# A minibinder interface on ribosomal RNA large subunit methyltransferase H

The target is ribosomal RNA large subunit methyltransferase H from Desulfonatronum, and the sequence used may represent a single domain.

Target sequence: MKSICCLAVGRLKTPHWVAAAEHYVKLISRFTRLDQSVVKDAPGHLSPEARNEFEGRALLVGLGPKDLLLGLDVRGHAYSSEGFSAAMAQWLEDPVRRPCFVIGGAYGLSPPVLDRSDRLISLGTMTLPHELARVVLFEQIYRAMTILRGTGYHH

Starting minibinder, 65 residues: VSEESRRRAVERAFALLDAYPYDGDEAELVREFRRGYREGGYSLDITESLVAVFLLLVAYRRANA

Here is the predicted structure of the unmutated complex.
Amino acid sequence: MKSICCLAVGRLKTPHWVAAAEHYVKLISRFTRLDQSVVKDAPGHLSPEARNEFEGRALLVGLGPKDLLLGLDVRGHAYSSEGFSAAMAQWLEDPVRRPCFVIGGAYGLSPPVLDRSDRLISLGTMTLPHELARVVLFEQIYRAMTILRGTGYHH
Amino acid sequence: VSEESRRRAVERAFALLDAYPYDGDEAELVREFRRGYREGGYSLDITESLVAVFLLLVAYRRANA
């Protein structure tokens, strides 16, 4: 069974977002494993640019050549639910690489992470609060899996 | 499933969210999101995902009340 990776800046801290994320990870596990990794937030005293660079370097260390890197960015491709499901099917069929979603911190993904990304993906055109965005990503992954396997969660 | 049927399901989800007393930031997010959806600012696809997440939040709060 091929796994999916999520590499993010910072742990979820708000109890209800932790619970919601755990809920969708459990639901996803019925279809495939979702491996989660986090890197530490940059020190708060750094400028926004320096924090972005610090976090970007940490994210790049966590990635290897066998990661099909899917960077979350508002300027990325915005999928319909069916389109995301079809894209997920193609990413899961990659013979060598596994899909790895990368979520930046408060200042988004650094230019080196954007350049490393094999695809940029948008969850929509609006900015979501950081923790909500991560939960929405997990719901979208679950929804895509239900469409692929025909379980009826999505219409 | 038709787009009309999907829109009706989303409106039913918002009705369920209206029946739950929210406080704080989450209540403001739900209200802002509903306004944006009704004014055409949010796609049906993202709206379906967001209402599913907020309904889960309702369930979480009931379990931890």

The site on the target includes a helical stretch from Pro15 to Tyr24 and a nonpolar surface formed by Leu123, Met126, Leu128, Leu132, Val135 and Val136. Ser80, Ser81, Glu139, Gln140 and Arg143 supply polar groups, as does the tail from Tyr153 to His155.

Whether binding rises or falls is a computed prediction, as is every structure, and none of it has been checked by experiment. All mutations are in the binder, and each mutant is compared with its parent, the best design up to that point.

## The middle of helix 3

The first mutant combines valine 1 to methionine with alanine 52 to leucine, and its predicted affinity is far lower. In the parent, binder Val1 rests against target His155, while Ala52 in helix 3 just reaches target Tyr24, Glu139, Arg143 and Tyr153. Leucine may fit poorly among these largely polar groups, but the mutant cannot be placed reliably on the target and either mutation could be responsible.

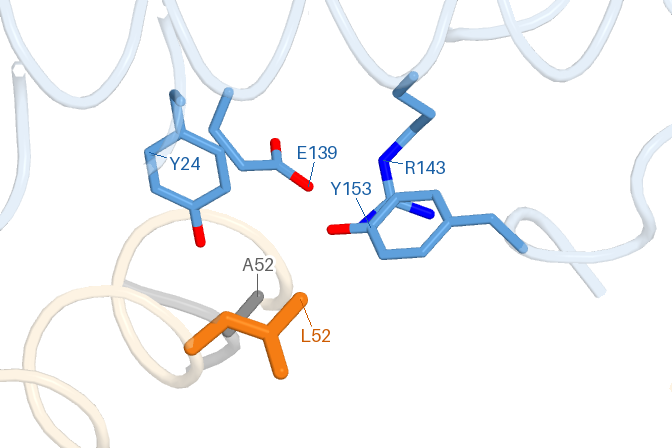
Alanine 52 to leucine near target Tyr24, Glu139, Arg143 and Tyr153, with the old side chain gray, the new one orange and target residues blue. Each close-up shows one of several predicted models, with close polar atoms joined by dashes; the text follows the consensus of the predictions, so the two can differ.

Alanine 52 to phenylalanine, leucine 56 to tryptophan, tyrosine 60 to serine and arginine 61 to lysine together are expected to reduce affinity. Binder Phe52 lies against target Arg143 and Tyr153, and Trp56 keeps target Ala20 and His23 while exchanging Tyr24 for Ala19. Binder Ser60 gives up the tyrosine's contacts with target His16 and Ala19, and Lys61 has no stable partner. Elsewhere, gains include a backbone hydrogen bond from binder Gly41 to target Thr125, while binder Arg6 and Val53 lose target His155 and Val136, respectively. The losses, including the ring at position 60, appear to outweigh the gains.

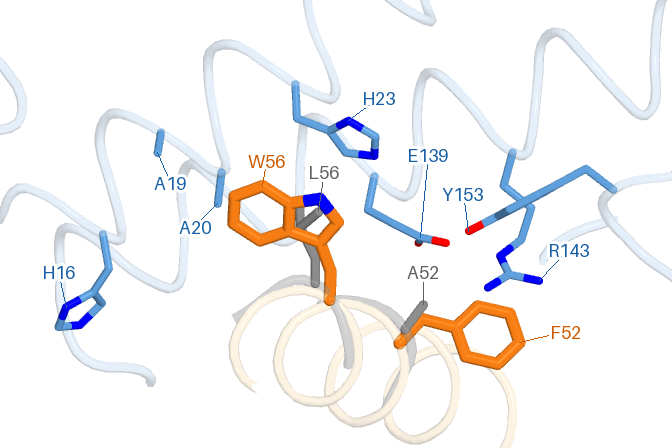
Leucine 56 to tryptophan and alanine 52 to phenylalanine, with target Ala19, Ala20, His23, Arg143 and Tyr153.

With serine 49 to glutamate and leucine 50 to arginine, predicted affinity decreases sharply. Binder Ser49 donates or accepts hydrogen bonds with target Glu139 and Gln140 in the parent, and Leu50 borders target Leu128, Leu132 and Val136. No dependable complex emerges, plausibly because one mutation brings two carboxylates together and the other puts a charge on a nonpolar surface.

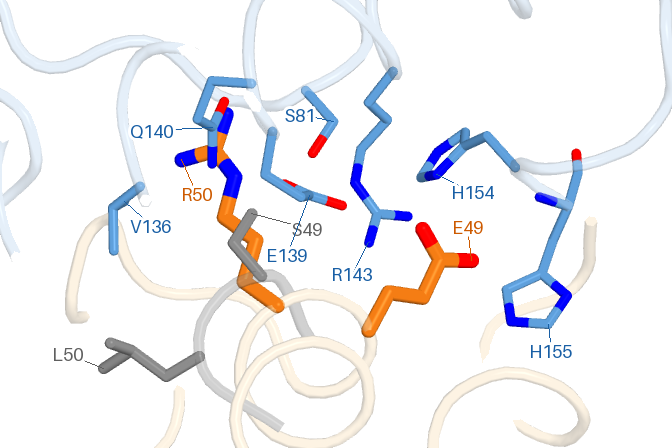
Serine 49 to glutamate and leucine 50 to arginine, overlaid on the parent's pose, with target Val136, Glu139 and Gln140.

## The ends of helix 3 and their neighbors

A mutant carrying arginine 6 to glutamine, glutamate 26 to aspartate, glutamate 48 to alanine and leucine 56 to tyrosine is far inferior by the score. In the parent, Arg6 in helix 1 meets target His155, Glu26 in helix 2 hydrogen-bonds to target His16, and Glu48 skims target Arg143 and the tail. Binder Leu56 covers target Ala20, His23 and Tyr24. The shorter aspartate might fall short of the histidine, but the mutant's placement is too uncertain to tell.

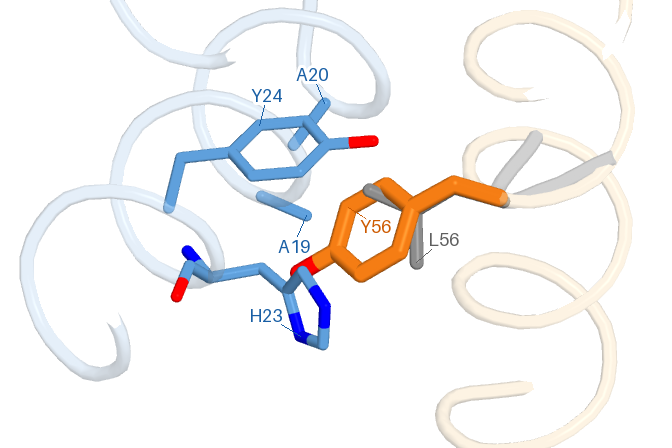
Leucine 56 to tyrosine, overlaid on the parent's pose, with target Ala19, Ala20, His23 and Tyr24.

Pairing serine 5 to alanine with leucine 56 to phenylalanine gives much lower predicted affinity. Binder Ser5 has no lasting contact with the target, and phenylalanine keeps position 56 nonpolar. The parent's contacts do not explain the loss, and the mutant yields no trustworthy structure of the complex.

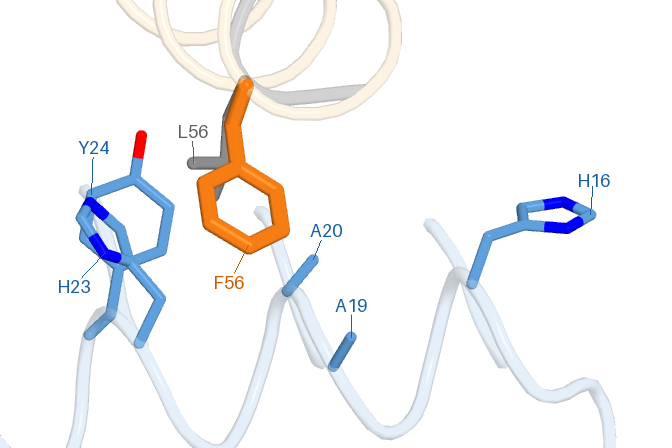
Leucine 56 to phenylalanine, with target Ala19, Ala20, His23 and Tyr24.

The combination of phenylalanine 33 to tyrosine, aspartate 45 to alanine, serine 49 to threonine and leucine 50 to arginine is expected to reduce affinity greatly. Binder Phe33 has no regular target partner in the parent, whereas Asp45 sits against target Ser80 and hydrogen-bonds to both the backbone and side chain of Ser81. An alanine side chain cannot make these bonds, threonine adds a methyl group at a polar contact, and arginine again brings charge to nonpolar surroundings. Any of these could contribute to the poorly defined binding mode.

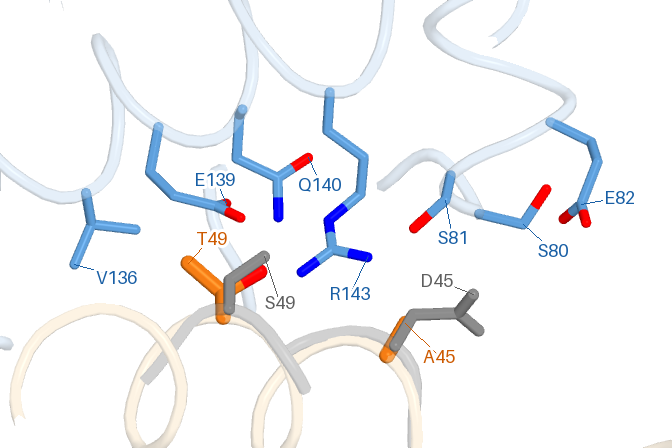
Serine 49 to threonine and aspartate 45 to alanine, overlaid on the parent's pose, with target Ser80, Ser81, Glu139 and Gln140.

With tyrosine 42 to tryptophan and tyrosine 60 to phenylalanine, predicted affinity increases. In the binder loop, Tyr42 lies against target Met126, whereas Trp42 only grazes that residue and target Gly124. Binder Phe60, lacking the hydroxyl, shifts from target His16 and Ala19 to Ala19, Ala20 and His23. The alanine methyl groups may suit a fully nonpolar ring, although the two mutations are not tested apart. This mutant becomes the parent.

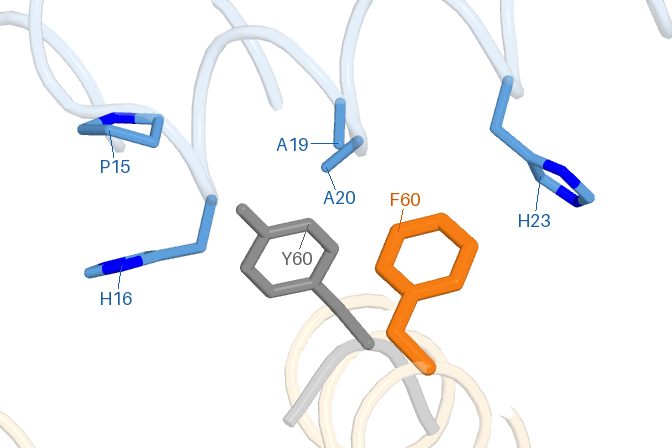
Tyrosine 60 to phenylalanine, with target His16, Ala19, Ala20 and His23.

## Around target Ser81 and Glu139

Aspartate 45 to asparagine with glutamate 48 to arginine is far inferior to the new parent by the score. Binder Asp45 bonds to target Ser81 in the parent, and Glu48 lightly contacts target Ser81, Arg143 and His154. A neutral amide may accept those hydrogen bonds less well, and arginine could repel target Arg143. Both ideas remain inferences, since the mutant has no reliable orientation.

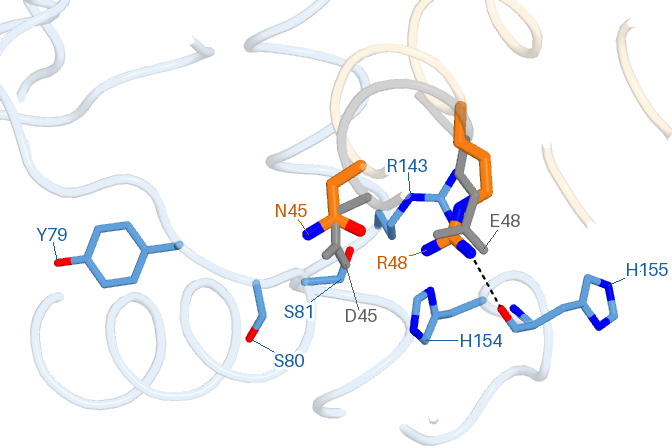
Aspartate 45 to asparagine and glutamate 48 to arginine, with target Ser80, Ser81, Arg143 and His154.

For arginine 6 to alanine, leucine 50 to phenylalanine, alanine 52 to tyrosine and phenylalanine 54 to tryptophan, predicted affinity is much lower. Binder Arg6 only brushes the target's tail in this parent. Binder Leu50 meets target Leu128, Ala52 meets target Glu139, and Phe54 meets target Trp17 and Leu132. Enlarging three side chains at once may keep helix 3 from seating, which would fit the lack of a well-defined complex.

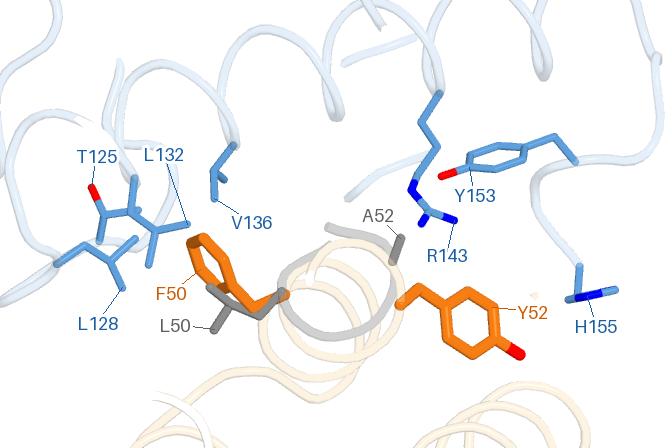
Leucine 50 to phenylalanine and alanine 52 to tyrosine, overlaid on the parent's pose, with target Leu128, Leu132, Arg143 and Tyr153.

Serine 49 to aspartate plus alanine 52 to leucine is expected to reduce affinity substantially. Both binder positions contact target Glu139 in the parent, with Ser49 also bonding to target Gln140. The mutant's arrangement is unresolved, but replacing a hydroxyl with a carboxylate probably turns the bond to the glutamate into repulsion. Leucine may add a cost of its own.

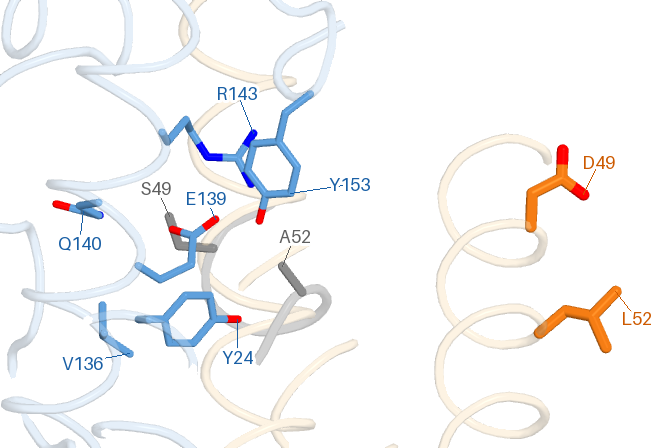
Serine 49 to aspartate and alanine 52 to leucine, overlaid on the parent's pose, with target Tyr24, Glu139, Gln140 and Arg143.

## The contact faces of helices 2 and 3

When leucine 29 to glutamate accompanies leucine 57 to glutamate, predicted affinity decreases steeply. Binder Leu29 lies on target Pro129 in the parent, and Leu57 on target His16 and Trp17. Holding carboxylates against these rings would likely cost hydration and forfeit nonpolar contact. No credible docking is obtained.

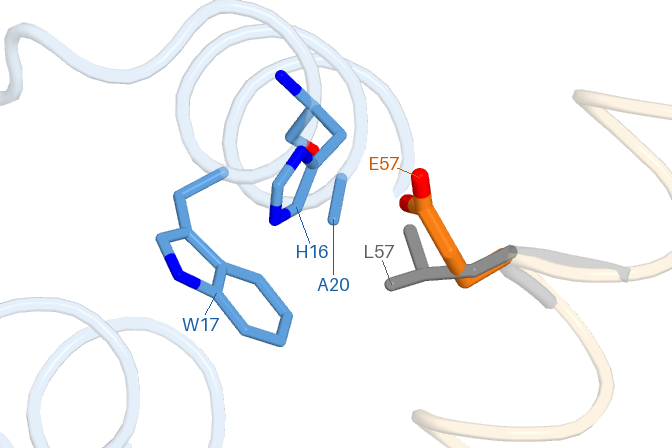
Leucine 57 to glutamate, overlaid on the parent's pose, with target His16, Trp17 and Ala20.

The mutant with glutamate 48 to aspartate and alanine 52 to serine is markedly inferior by the score. It shortens a binder side chain with only marginal contacts and adds a hydroxyl next to target Glu139. These modest changes leave the binding mode uncertain, and the contacts offer no clear reason for so large an effect.

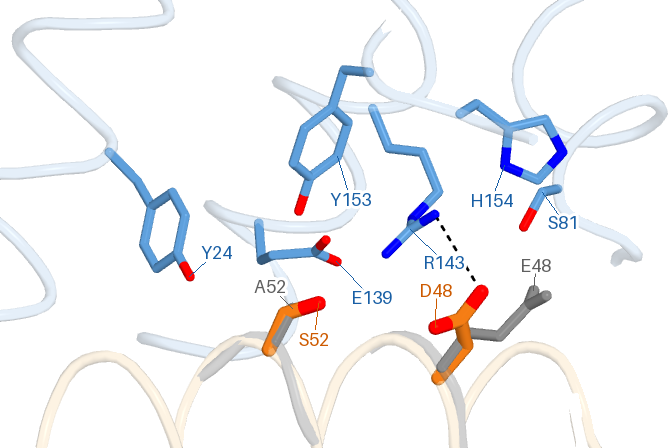
Alanine 52 to serine and glutamate 48 to aspartate, with target Ser81, Glu139, Arg143 and His154.

Glutamate 26 to leucine, phenylalanine 33 to methionine, glutamate 48 to asparagine and phenylalanine 60 to threonine give far lower predicted affinity. Leucine cannot reproduce the hydrogen bond from binder Glu26 to target His16. Two binder rings also disappear: Phe33, which in this parent covers target Leu128 and Leu132, and Phe60, which covers target Ala19, Ala20 and His23. Reduced nonpolar contact is a possible cause, though no reliable model of the complex confirms it.

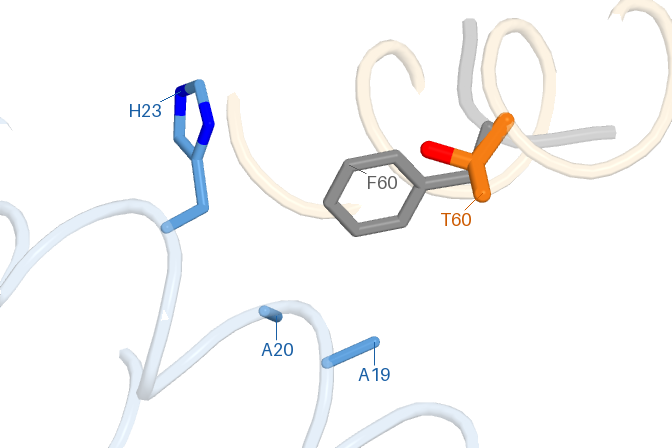
Phenylalanine 60 to threonine, with target Ala19, Ala20 and His23.

Isoleucine 46 to glutamate together with leucine 50 to tyrosine is expected to reduce affinity strongly. In the parent, Ile46 is at the edge of target Leu123 and Leu50 presses against target Leu128. The mutant finds no convincing position, perhaps because these leucines offer nothing to bond with a carboxylate or a phenolic hydroxyl.

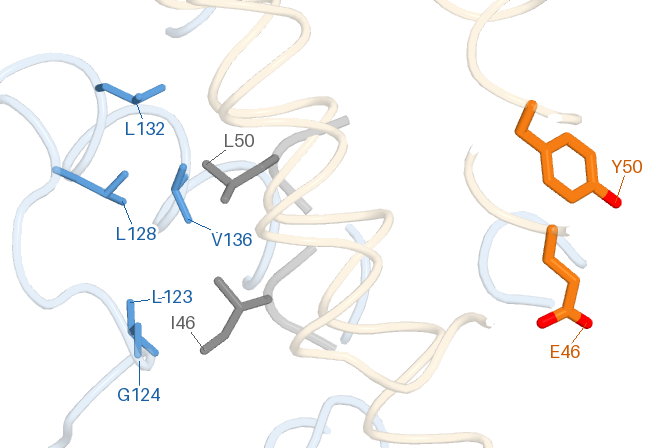
Leucine 50 to tyrosine and isoleucine 46 to glutamate, overlaid on the parent's pose, with target Leu123, Leu128, Leu132 and Val136.

With arginine 6 to lysine and leucine 57 to glutamine, predicted affinity is much lower. The first mutation preserves the charge near the target's tail, while the second puts an amide where leucine meets target His16 and Trp17. Added polarity at binder position 57 seems the likelier cause, in line with the earlier glutamate there. However, neither substitution is isolated, and this complex is also poorly determined.

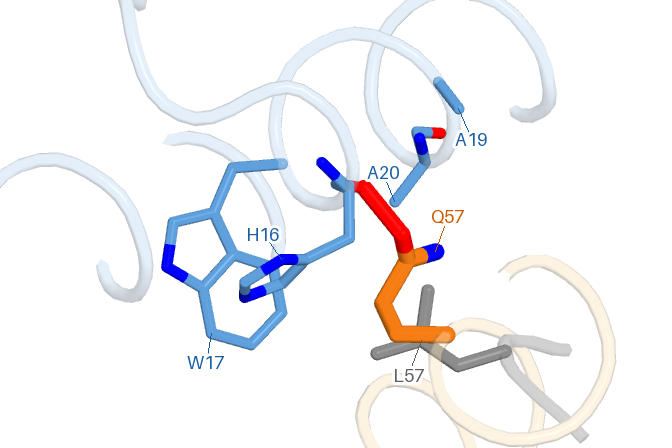
Leucine 57 to glutamine, with target His16, Trp17, Ala19 and Ala20.

## The rim and center of the site

A mutant combining tryptophan 42 to tyrosine, leucine 56 to phenylalanine, phenylalanine 60 to tyrosine and arginine 61 to leucine is superior by the score and becomes the parent. The restored binder tyrosines regain their contacts, Tyr42 with target Met126 and Tyr60 with target His16 and Ala19. Binder Phe56 takes over target Ala19, Ala20 and His23 from the former Phe60, so the two rings may cover this helix more fully. Binder Leu61, like the arginine it replaces, has no persistent contact. Phe56 also appeared in a far inferior mutant with serine 5 to alanine, which suggests that the accompanying mutations matter.

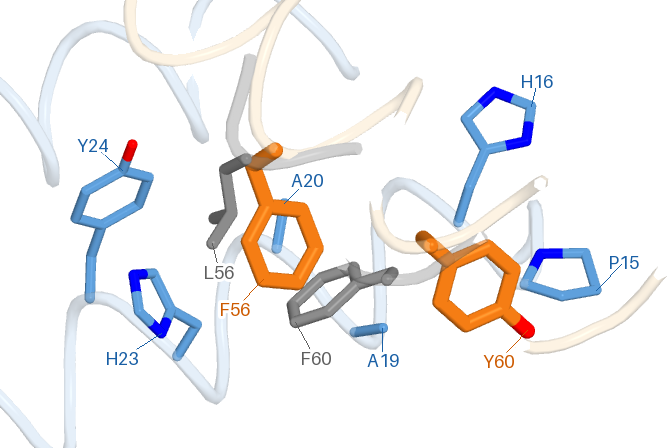
Leucine 56 to phenylalanine and phenylalanine 60 to tyrosine, with target His16, Ala19, Ala20 and His23.

On introducing valine 1 to histidine and aspartate 45 to asparagine, predicted affinity decreases. Binder His1 keeps the contact with target His155. Binder Asn45 stays against target Ser80 but loses the hydrogen bonds to Ser81. These bonds appear to be worth more than relief from the like charge of nearby target Glu82, although His1 may also contribute.

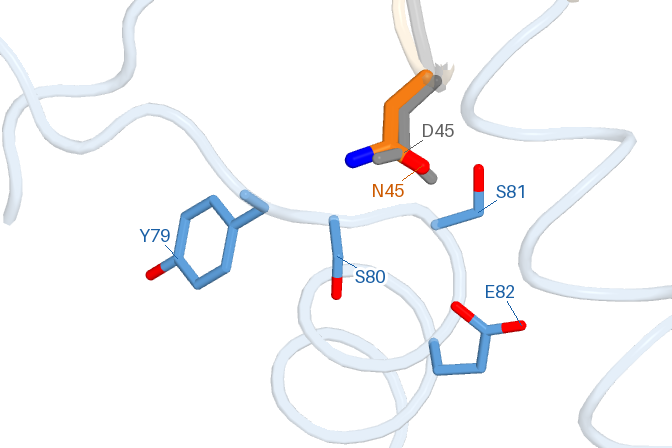
Aspartate 45 to asparagine, with target Tyr79, Ser80, Ser81 and Glu82.

Serine 49 to tyrosine with leucine 50 to methionine is expected to reduce affinity greatly. In this parent, Ser49 bonds to target Glu139 and Gln140, and Leu50 nestles among target Met126, Leu128, Leu132 and Val136. Tyrosine is probably too large for the serine's place, and flexible methionine may fill the nonpolar hollow less well. The mutant's own contacts cannot be assigned with confidence.

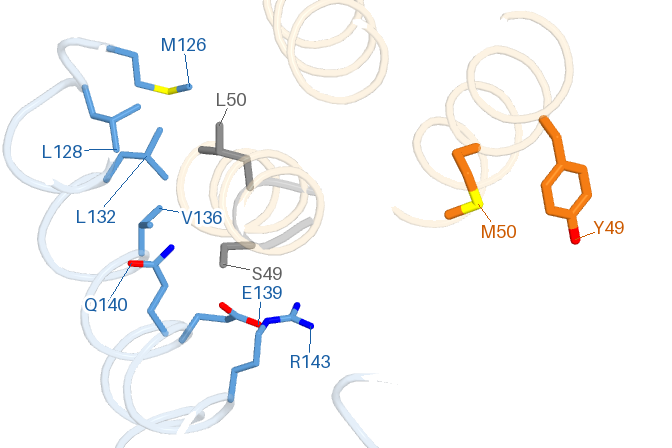
Leucine 50 to methionine and serine 49 to tyrosine, overlaid on the parent's pose, with target Leu128, Val136, Glu139 and Gln140.

With leucine 29 to isoleucine and phenylalanine 54 to glycine, predicted affinity is higher, and both mutations are kept. Binder Ile29 leaves target Pro129 for faint contact with Trp17 and Leu132. Binder Gly54 loses the ring's contacts with those same two residues, while binder Phe33 settles on target Leu132. The hydrogen bonds from binder Glu26 to target His16 and from binder Ser49 to target Gln140 are lost, as is the packing between the latter pair. Removing the ring may let the helices repack, but the contacts alone do not explain the gain.

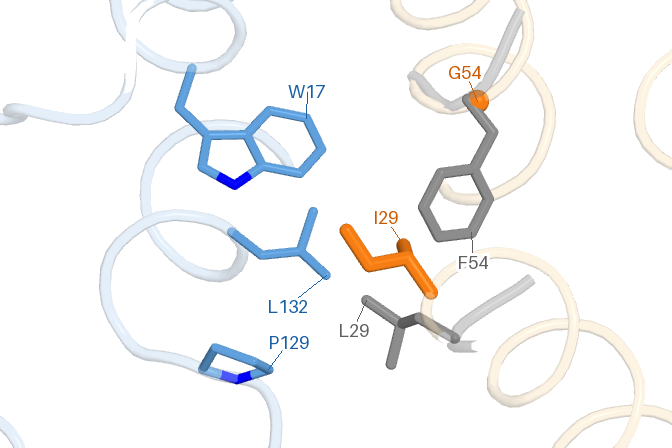
Leucine 29 to isoleucine and phenylalanine 54 to glycine, with target Trp17, Pro129 and Leu132.

## The whole interface

This last mutant is the best design overall, with a confidently modelled interface and far higher predicted affinity than the starting design. Its net mutations are leucine 29 to isoleucine, phenylalanine 54 to glycine, leucine 56 to phenylalanine and arginine 61 to leucine.

Final sequence: VSEESRRRAVERAFALLDAYPYDGDEAEIVREFRRGYREGGYSLDITESLVAVGLFLVAYLRANA

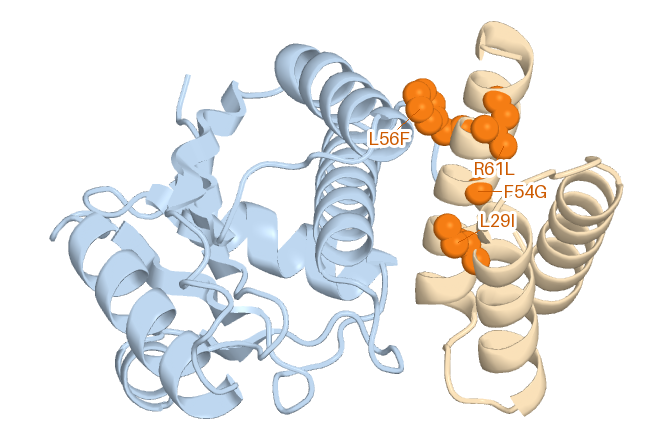
The final complex, with the target pale blue, the binder pale orange and side chains that differ from the start as orange spheres.

The predictions favor a binder whose helix 3 carries the interface, beginning with compact polar anchors: aspartate at 45 for target Ser81 and serine at 49 for target Glu139. Alanine is preferred at 52 beside the same glutamate. Binder Glu48, whose backbone bonds to target Arg143, is also retained.

Elsewhere they favor nonpolar side chains, with binder Ile46 and Leu50 facing the target's leucine-rich surface and Leu57 on target His16. Binder Val53, never mutated, sits centrally among target Trp17, Tyr24, Val135, Val136 and Glu139. Aromatic rings at binder positions 56 and 60 cover the target helix from Pro15 to His23, while binder Phe33 and Tyr42 cover target Leu132, Met126 and Leu128. Position 54 needs no ring, at least alongside isoleucine at 29.

The predictions disfavor charged or polar replacements at binder positions 46, 50 and 57, acidic or bulky residues at 49, loss of the carboxylate at 45, and small polar residues at 60. Because every mutant carries several mutations, each of these preferences is inferred from combinations.